The target is a HigA family addiction module antidote protein from Alphaproteobacteria.

Target sequence: MLKSPITTDDLLPNPHPGAGFREDLFEAGDISIEETAAATGLSVNALNGFLDGTHRVDADFDLRFGRYFGFSKGFFLRLQNAYDLEEVQRAAGAEIDRIQPRVEHAA

Starting nanobody, numbered sequentially rather than by an antibody scheme: DVQLVESGGGLVQAGGSLRVSCAASGRISSNGAMGWFRQAPGKEREFVAAITWTYSLTYYADSVKGRFTISRDSAKNTVYLQMNSLKPEDTAVYYCAAGRSVFGFSFSGFGRPDYWGQGTQVTVSS

Co-folded model of the target and the binder:
Amino acid sequence: MLKSPITTDDLLPNPHPGAGFREDLFEAGDISIEETAAATGLSVNALNGFLDGTHRVDADFDLRFGRYFGFSKGFFLRLQNAYDLEEVQRAAGAEIDRIQPRVEHAA
Amino acid sequence: DVQLVESGGGLVQAGGSLRVSCAASGRISSNGAMGWFRQAPGKEREFVAAITWTYSLTYYADSVKGRFTISRDSAKNTVYLQMNSLKPEDTAVYYCAAGRSVFGFSFSGFGRPDYWGQGTQVTVSS
Repeated sequence: MLKSPITTDDLLPNPHPGAGFREDLFEAGDISIEETAAATGLSVNALNGFLDGTHRVDADFDLRFGRYFGFSKGFFLRLQNAYDLEEVQRAAGAEIDRIQPRVEHAA
Repeated sequence: DVQLVESGGGLVQAGGSLRVSCAASGRISSNGAMGWFRQAPGKEREFVAAITWTYSLTYYADSVKGRFTISRDSAKNTVYLQMNSLKPEDTAVYYCAAGRSVFGFSFSGFGRPDYWGQGTQVTVSS
């Protein structure tokens, strides 16, 4: 019954909110993770997790990290939402697609 | 390697609108973004707007928020900047840019995009 399956081996990586920042900011730049932690009040563990895709962005993280590096409030929360939706779609999309929408009695 | 070609610049009166385009050749990283910077004479290049590649999430410099809209054509490697309610302060060379992450598009300038276009002049007369 499933639609045309696409295996995860054929999909591009799902870009988590911190993807690419370790290389572009911390490895190439003048700023350390420790300096960032000190300036933002975020823990080194939270920062490493963000960079590795293992720590979810919450509102506190978004506001601190975004202010320090010059991104709009809520930007990283929006990235996290997009990532989470895609992860669920990859894991359970076929099951979700079989849910029948509730249809209002319409004309 | 990514090549970026801008088009659509020009002269417009204050309060008017203008749309610039940027066509990309080559592969944009799934982690990446495309966007626009501008540079007025005697000033440093500054961030204007960016759009993330995979999810088309947008963000803007405060100075253009509400007036400019960045978008992309999902069928093409093309990004657009619709500029409304233009002011003389918007006069600048507008540069298209692409990067492997969103970091290069922060307003603070800590990072820089990996690829740049040649720029297109936008002039807003009073």

Every structure here is a computed model, and every binding outcome is a prediction drawn from those models, not a measurement.

## Mutant 1

The mutations S101→R and F103→M fall in the binder's CDR3. S101 lies against target G20 and hydrogen-bonds to D24, while F103 rests on the target's helical F21 and L25. Predicted binding deteriorates versus the starting design, which remains the parent. No reliable pose emerges. Arginine could pair with D24, but may be too bulky for serine's place.

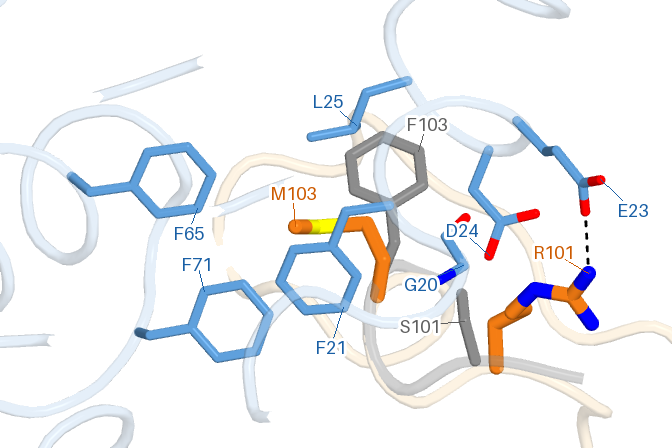
F103→M and S101→R near target G20, F21, D24 and L25, with old side chains gray, new ones orange and target residues blue. Only one of the repeated predictions is pictured each time, with dashes for its possible hydrogen bonds; the text goes by what most predictions agree on, which may be fewer bonds.

## Mutant 2

Y55→N and Y59→N replace CDR2 tyrosines. Y55 hydrogen-bonds to target N14 and touches P15, A82 and E86; Y59 leans on target F71 and F75. Set against the parent, the mutant is about equal in predicted binding and is not kept. N55 retains only target A82, while N59 keeps F75 and hydrogen-bonds to S72. That bond and new CDR3 contacts with target F69 and G70 may offset the lost packing.

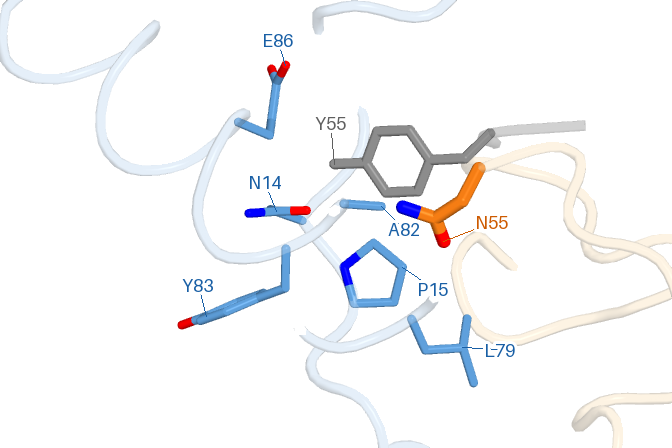
Y55→N near target N14, P15, A82 and E86.

## Mutant 3

T52→G and Y59→G remove CDR2 side chains that both touch target F75, with Y59 also reaching F71. The predicted grip loosens sharply, and the parent stays. The model cannot place the mutant with confidence. Glycines probably leave this aromatic patch uncovered and make the binder more flexible.

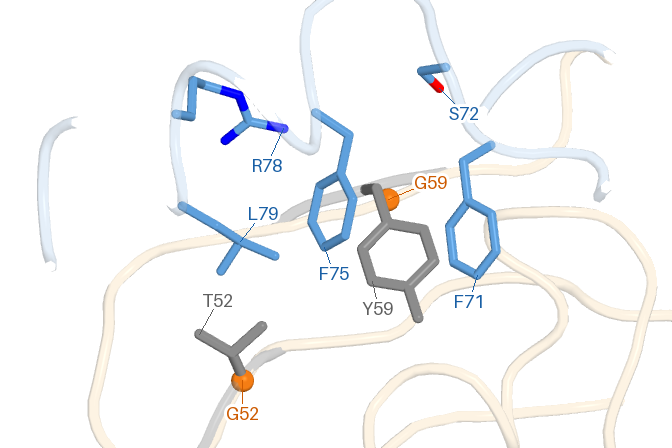
Y59→G and T52→G, overlaid on the parent's pose, near target F71 and F75.

## Mutant 4

R27→L alters a CDR1 residue that grazes target L12, and S101→L replaces the serine at target G20 and D24. The mutant is predicted to bind far worse and is dropped. No dependable pose is found. Position 101 is the likelier cause, since leucine adds bulk and cannot hydrogen-bond to the aspartate.

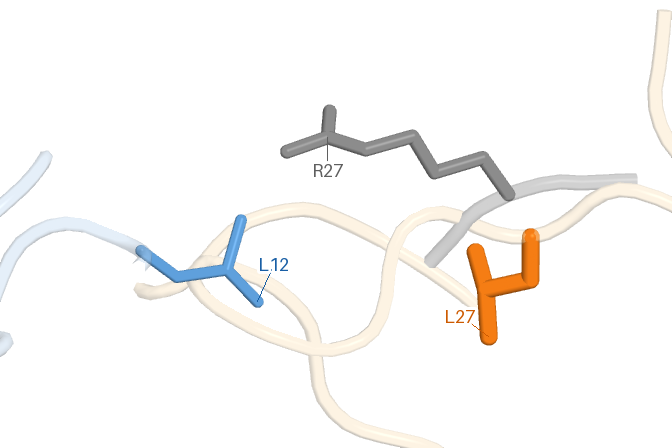
R27→L, overlaid on the parent's pose, beside target L12.

## Mutant 5

S101→Q changes the same serine, while F110→L shrinks a CDR3 residue resting on target I31 and F69. The mutant behaves as a severely compromised binder in the model and is discarded. Its pose is uncertain. Charged, hydrophobic and polar replacements for S101 have all fared poorly, suggesting a size limit, though each came with another mutation.

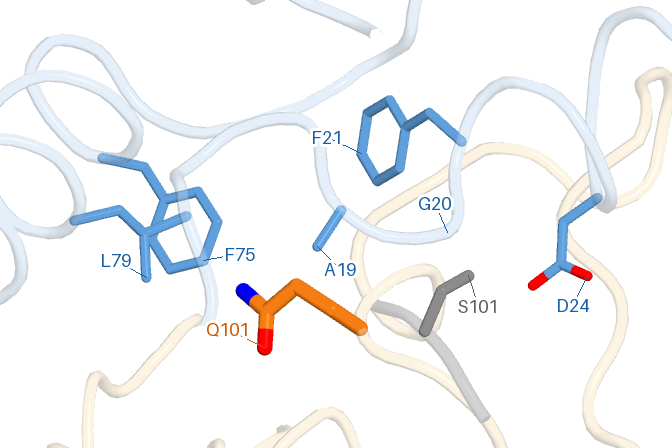
S101→Q, overlaid on the parent's pose, near target G20, F21 and D24.

## Mutant 6

Y59→L and F103→V swap aromatic side chains for aliphatic ones. Y59 covers target F71 and F75, and F103 covers F21 and L25. With the parent as baseline, the pair raises predicted affinity, and this mutant becomes the parent.

L59 keeps both phenylalanine contacts, and V103 adds target D24 to F21 and L25. Smaller hydrophobic groups may fit more snugly, though neither mutation is tested alone. The gain comes despite losing binder R100's salt bridge to target D24 and binder S108's hydrogen bond to the F69 backbone.

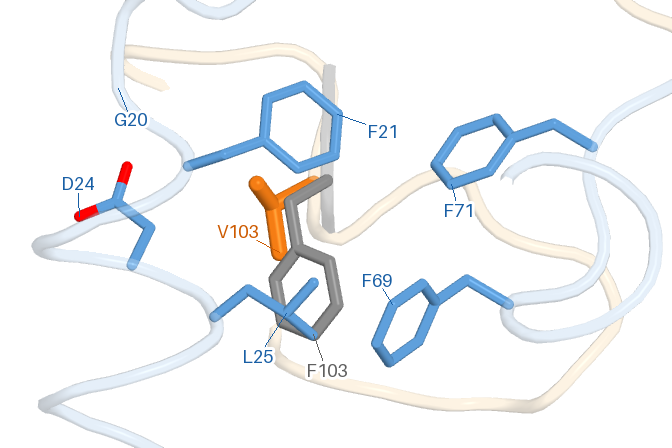
F103→V near target F21, D24 and L25.

## Mutant 7

The mutations are L57→Y, V103→L and F105→I. In CDR2, L57 meets target R78 and L79; in CDR3, V103 sits on target F21, D24 and L25, and F105 brushes F71. Predicted binding deteriorates, so the parent stands.

Y57 adds target F75, A82 and a hydrogen bond to the R78 backbone. L103 trades target D24 for F69 and F71, and I105 makes no lasting contact. The larger groups may displace their neighbors, since binder T52, T58 and S106 all lose interactions.

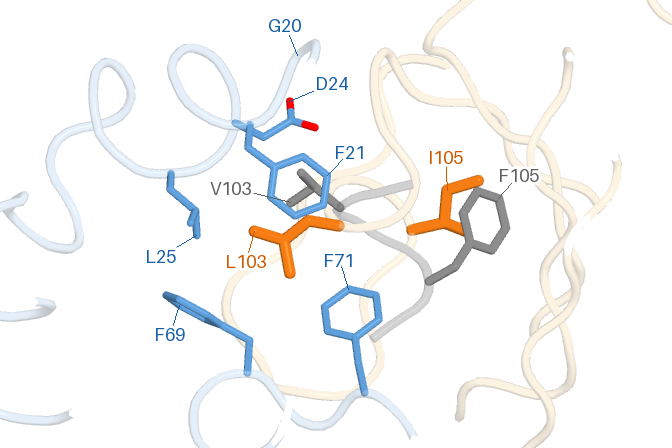
V103→L and F105→I near target F21, L25, F69 and F71.

## Mutant 8

N31→S shortens a CDR1 residue touching target A19. S106→T adds a methyl to a CDR3 residue that contacts target F71 and hydrogen-bonds to the F69 backbone. Set against the parent, the mutant is superior in predicted binding, and both mutations carry forward.

Binder S31 only skims target P15 and A19, and T106 gives up the hydrogen bond but lies against G70 and F71. Binder S30 gains a hydrogen bond to the target's P13 backbone, and binder V102 reaches F71. Better seating of both loops may outweigh a new close approach between the negative charges of binder D114 and target D24.

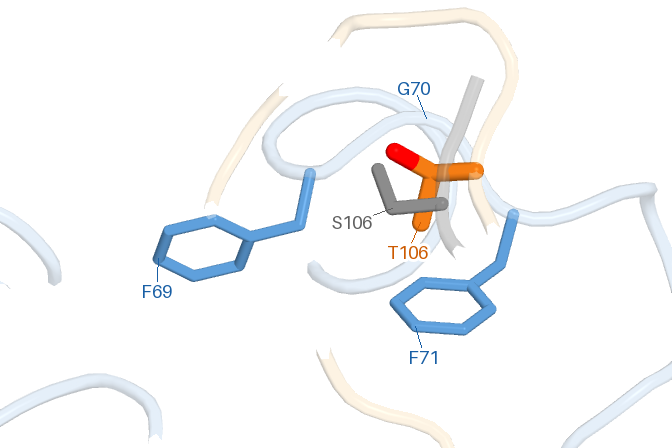
S106→T beside target F69, G70 and F71.

## Mutant 9

S30→F replaces the serine bonded to the target's P13 backbone. Y55→G removes the ring that hydrogen-bonds to target N14 and covers P15 and A82. The predicted grip loosens greatly, and the parent is retained. No convincing pose forms, plausibly because both residues lose their hold on the same target loop.

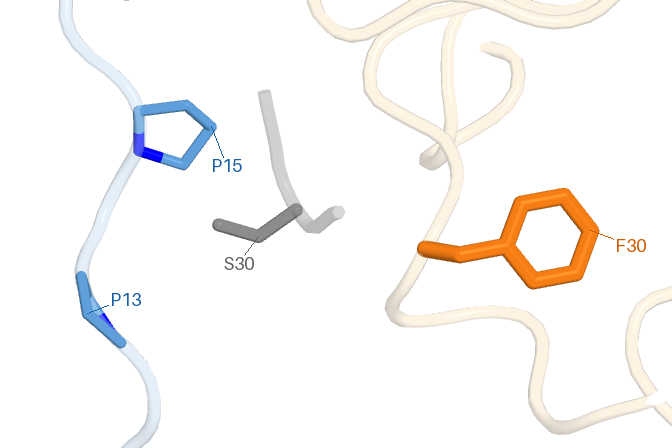
S30→F, overlaid on the parent's pose, near target P13 and P15.

## Mutant 10

This mutant combines S56→G, R100→T and F107→E. In CDR2, S56 has no stable target contact. In CDR3, R100 again forms a salt bridge with target D24 in this parent, and F107 touches G70. The mutant is predicted to bind better and becomes the parent.

T100 hydrogen-bonds to target D24, while G56 and E107 make no persistent contact. A short hydroxyl side chain seems sufficient beside the aspartate, but the contacts do not explain the gain.

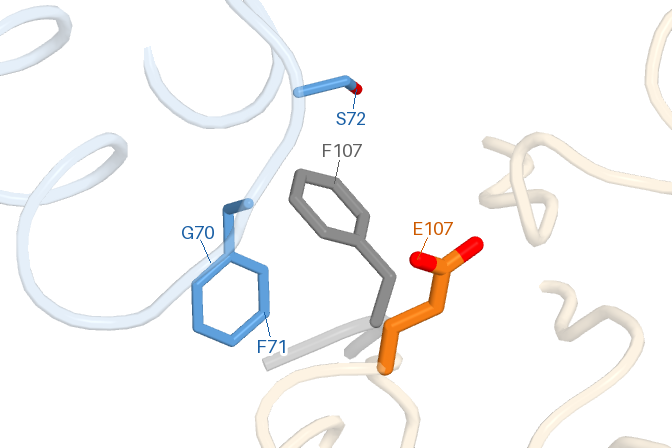
F107→E near target G70, F71 and S72.

## Mutant 11

Y55→S shrinks the tyrosine, which now hydrogen-bonds to target N14 and spans P15, A82 and Y83. S108→G alters a CDR3 residue grazing target F69 and G70. The mutant behaves as a much weaker binder in the model and is dropped.

S55 only brushes target L79 and A82, G108 loses contact, and binder T52 leaves target F75. Losing the ring probably matters, although asparagine was tolerated here in an earlier parent alongside Y59→N.

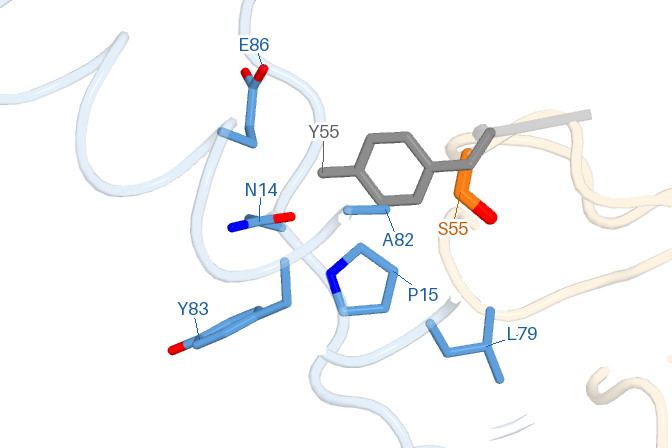
Y55→S near target N14, P15, L79, A82 and Y83.

## Mutant 12

Y55→R and S108→D put charges in place of the tyrosine at target N14, P15, A82 and Y83 and the serine near F69 and G70. Relative to the parent, they lower predicted affinity and are not kept.

R55 retains the bond to target N14 and forms a salt bridge with E86, but loses P15 and Y83 and approaches the positive R90. D108 just reaches target G70, and binder S30 loses its backbone partner. Repulsion and lost packing may outweigh the salt bridge.

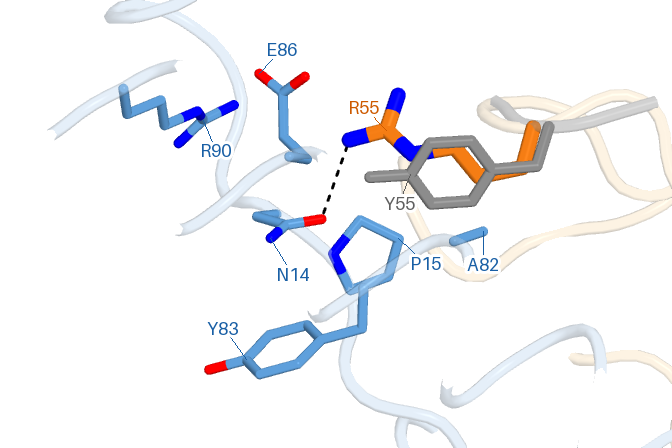
Y55→R near target N14, E86 and R90.

## Mutant 13

L57→R and V103→S make hydrophobic positions polar. L57 rests on target R78 and L79, and V103 on F21, D24 and L25. Predicted binding deteriorates, leaving the parent in place.

The pose shifts. R57 hydrogen-bonds to the backbone of target H16, P17 and A19, while S103 barely reaches L25 and F69. Binder S30, T52 and T54 lose their original contacts. The hydrophobic pair probably helps set the binder's orientation.

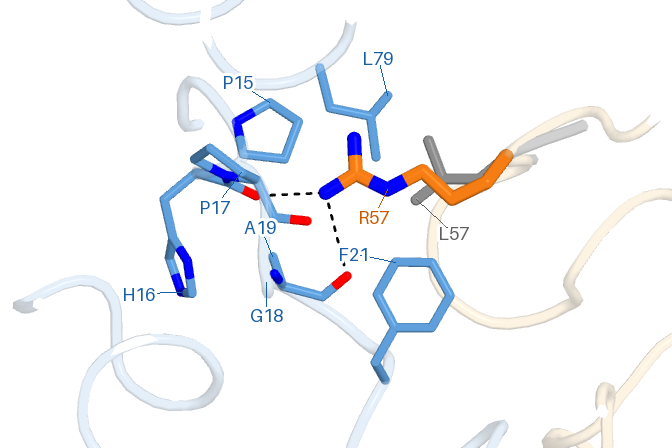
L57→R near target H16, P17 and A19, with the parent overlaid on the new pose.

## Mutant 14

The mutations are T54→S, Y55→F and S108→D. T54 touches target P15, Y55 bonds to N14 and covers P15, A82 and Y83, and S108 skims F69 and G70. Set against the parent, the mutant is indistinguishable in predicted binding, so the parent stays.

S54 keeps target P15, and D108 lies against G70. F55 loses the hydrogen bond but keeps the packing and adds target E86, suggesting that the ring matters more than its hydroxyl. With S108→D tolerated here, Y55→R looks the likelier liability in mutant 12.

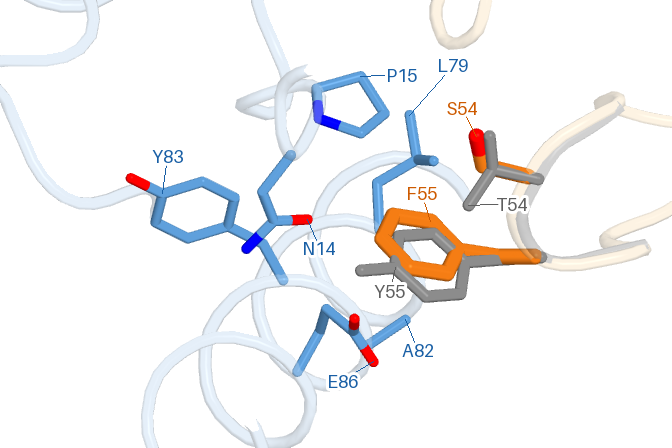
Y55→F and T54→S near target N14, P15, A82 and Y83.

## Mutant 15

R27→N replaces the arginine grazing target L12, and V103→I adds a carbon to the valine on F21, D24 and L25. The predicted grip loosens, and the mutant is dropped.

N27 makes no lasting contact. I103 also reaches target F69 and F71, but binder F110 loses target I31. As with leucine, extra bulk at 103 may disturb neighboring packing.

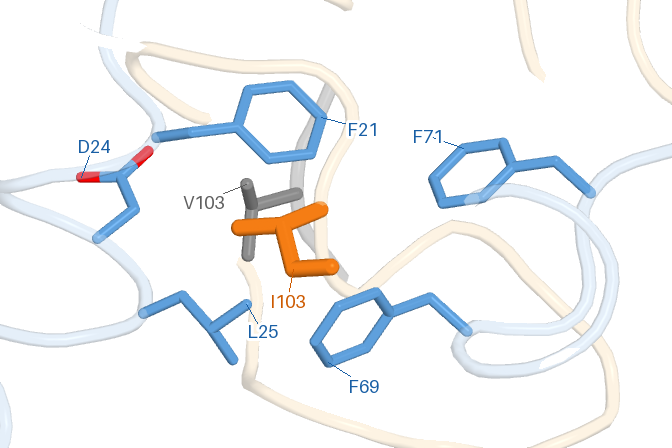
V103→I near target F21, L25, F69 and F71.

## Mutant 16

R27→T, S30→L and S31→M all lie in CDR1. R27 brushes target L12, S30 bonds to the P13 backbone, and S31 skims P15 and A19. The mutant is predicted to bind worse, and the parent remains. None of the new residues holds a target contact, so the larger hydrophobic groups apparently give nothing in return for the lost hydrogen bond.

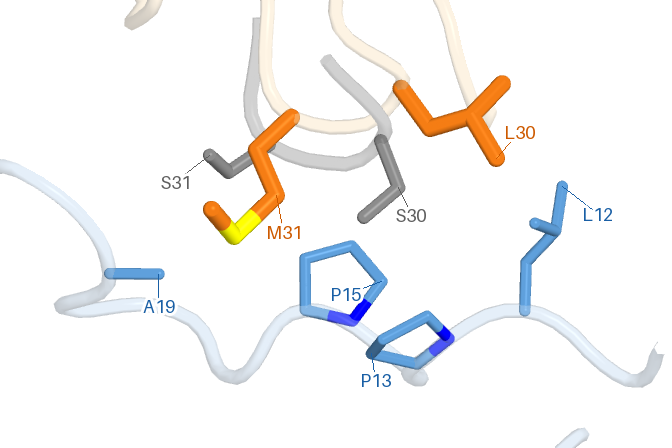
S30→L and S31→M near target P13, P15 and A19.

## Mutant 17

R27→Y and S108→N change residues that lightly touch target L12 and target F69 and G70, respectively. L57→I reshapes the side chain on target R78 and L79. In the model, the mutant behaves much like the parent and does not replace it.

Y27 loses contact and N108 remains peripheral. I57 keeps its partners and adds target F75, while binder T58 regains a backbone hydrogen bond to target R78. Similar size and hydrophobicity probably make isoleucine acceptable.

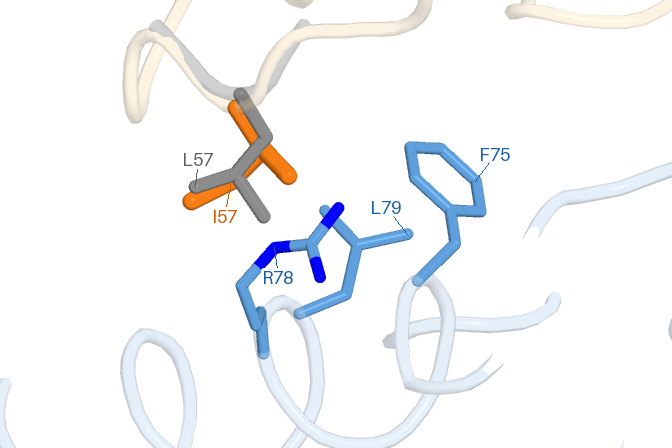
L57→I beside target F75, R78 and L79.

## Mutant 18

Y55→W enlarges the ring at target N14, P15, A82 and Y83. V102→K charges a CDR3 position nestled among target F21, F71 and F75. Relative to the parent, the pair greatly lowers predicted affinity and is discarded. No trustworthy pose results. Burying lysine among phenylalanines is probably costly, though tryptophan may also be too large.

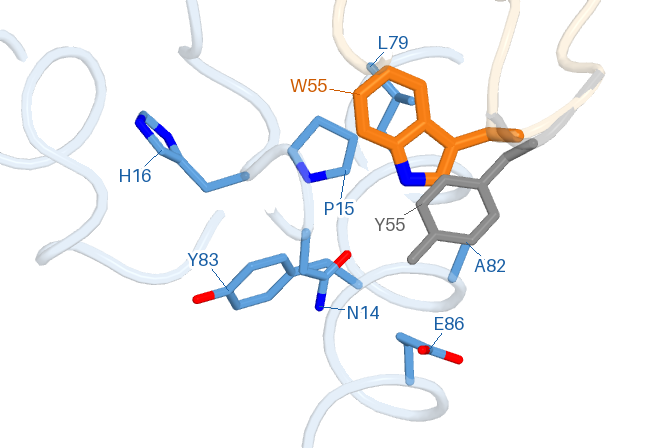
Y55→W, overlaid on the parent's pose, near target N14, P15, A82 and Y83.

## Mutant 19

S31→I changes the binder serine near target P15 and A19, and F110→W enlarges the ring on target I31 and F69. Predicted binding deteriorates steeply, and the parent stays.

W110 keeps both partners, but the binder's new isoleucine makes no stable contact, and binder S30 loses its bond to target P13. Bulk at 31 may unseat CDR1, although the contacts do not fully explain so large a drop.

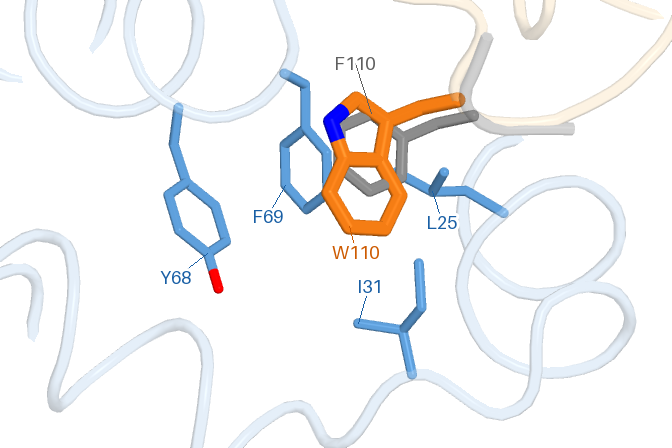
F110→W near target I31 and F69.

## What the predictions favor

The best design is mutant 10, predicted to bind far better than the starting nanobody and modeled with a confident interface. It carries N31→S, S56→G, Y59→L, R100→T, F103→V, S106→T and F107→E.

Final sequence: DVQLVESGGGLVQAGGSLRVSCAASGRISSSGAMGWFRQAPGKEREFVAAITWTYGLTLYADSVKGRFTISRDSAKNTVYLQMNSLKPEDTAVYYCAAGTSVVGFTESGFGRPDYWGQGTQVTVSS

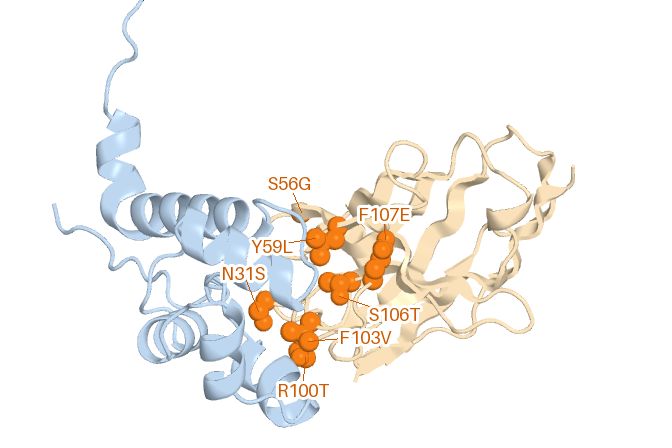
The final complex, with the target pale blue, the binder pale orange and side chains that differ from the start as orange spheres.

Because the mutations came in groups, preferences at single positions are inferences. The predictions favor compact side chains over the target's hydrophobic surface of F21, L25, F71, F75 and L79. On the binder, that means threonine at 52 and 106, leucine or isoleucine at 57, leucine at 59, and valine at 102 and 103. Aromatic rings suit binder position 55, with tyrosine or phenylalanine over target P15, A82 and Y83, and position 110, with phenylalanine against target I31 and F69.

At the polar sites, the predictions favor small hydroxyl side chains: binder T100 and S101 for target D24, and binder S30 for the P13 backbone. Binder positions 27 and 108 appear more tolerant.

The changes to avoid are added bulk at binder positions 30, 31 and 101, anything larger or more polar than valine at 103, positive charge at 55, 57 or 102, and trimming 52, 55 or 59 to glycine. Extra contacts at one position are no guarantee of better predicted binding, especially when neighboring residues lose theirs.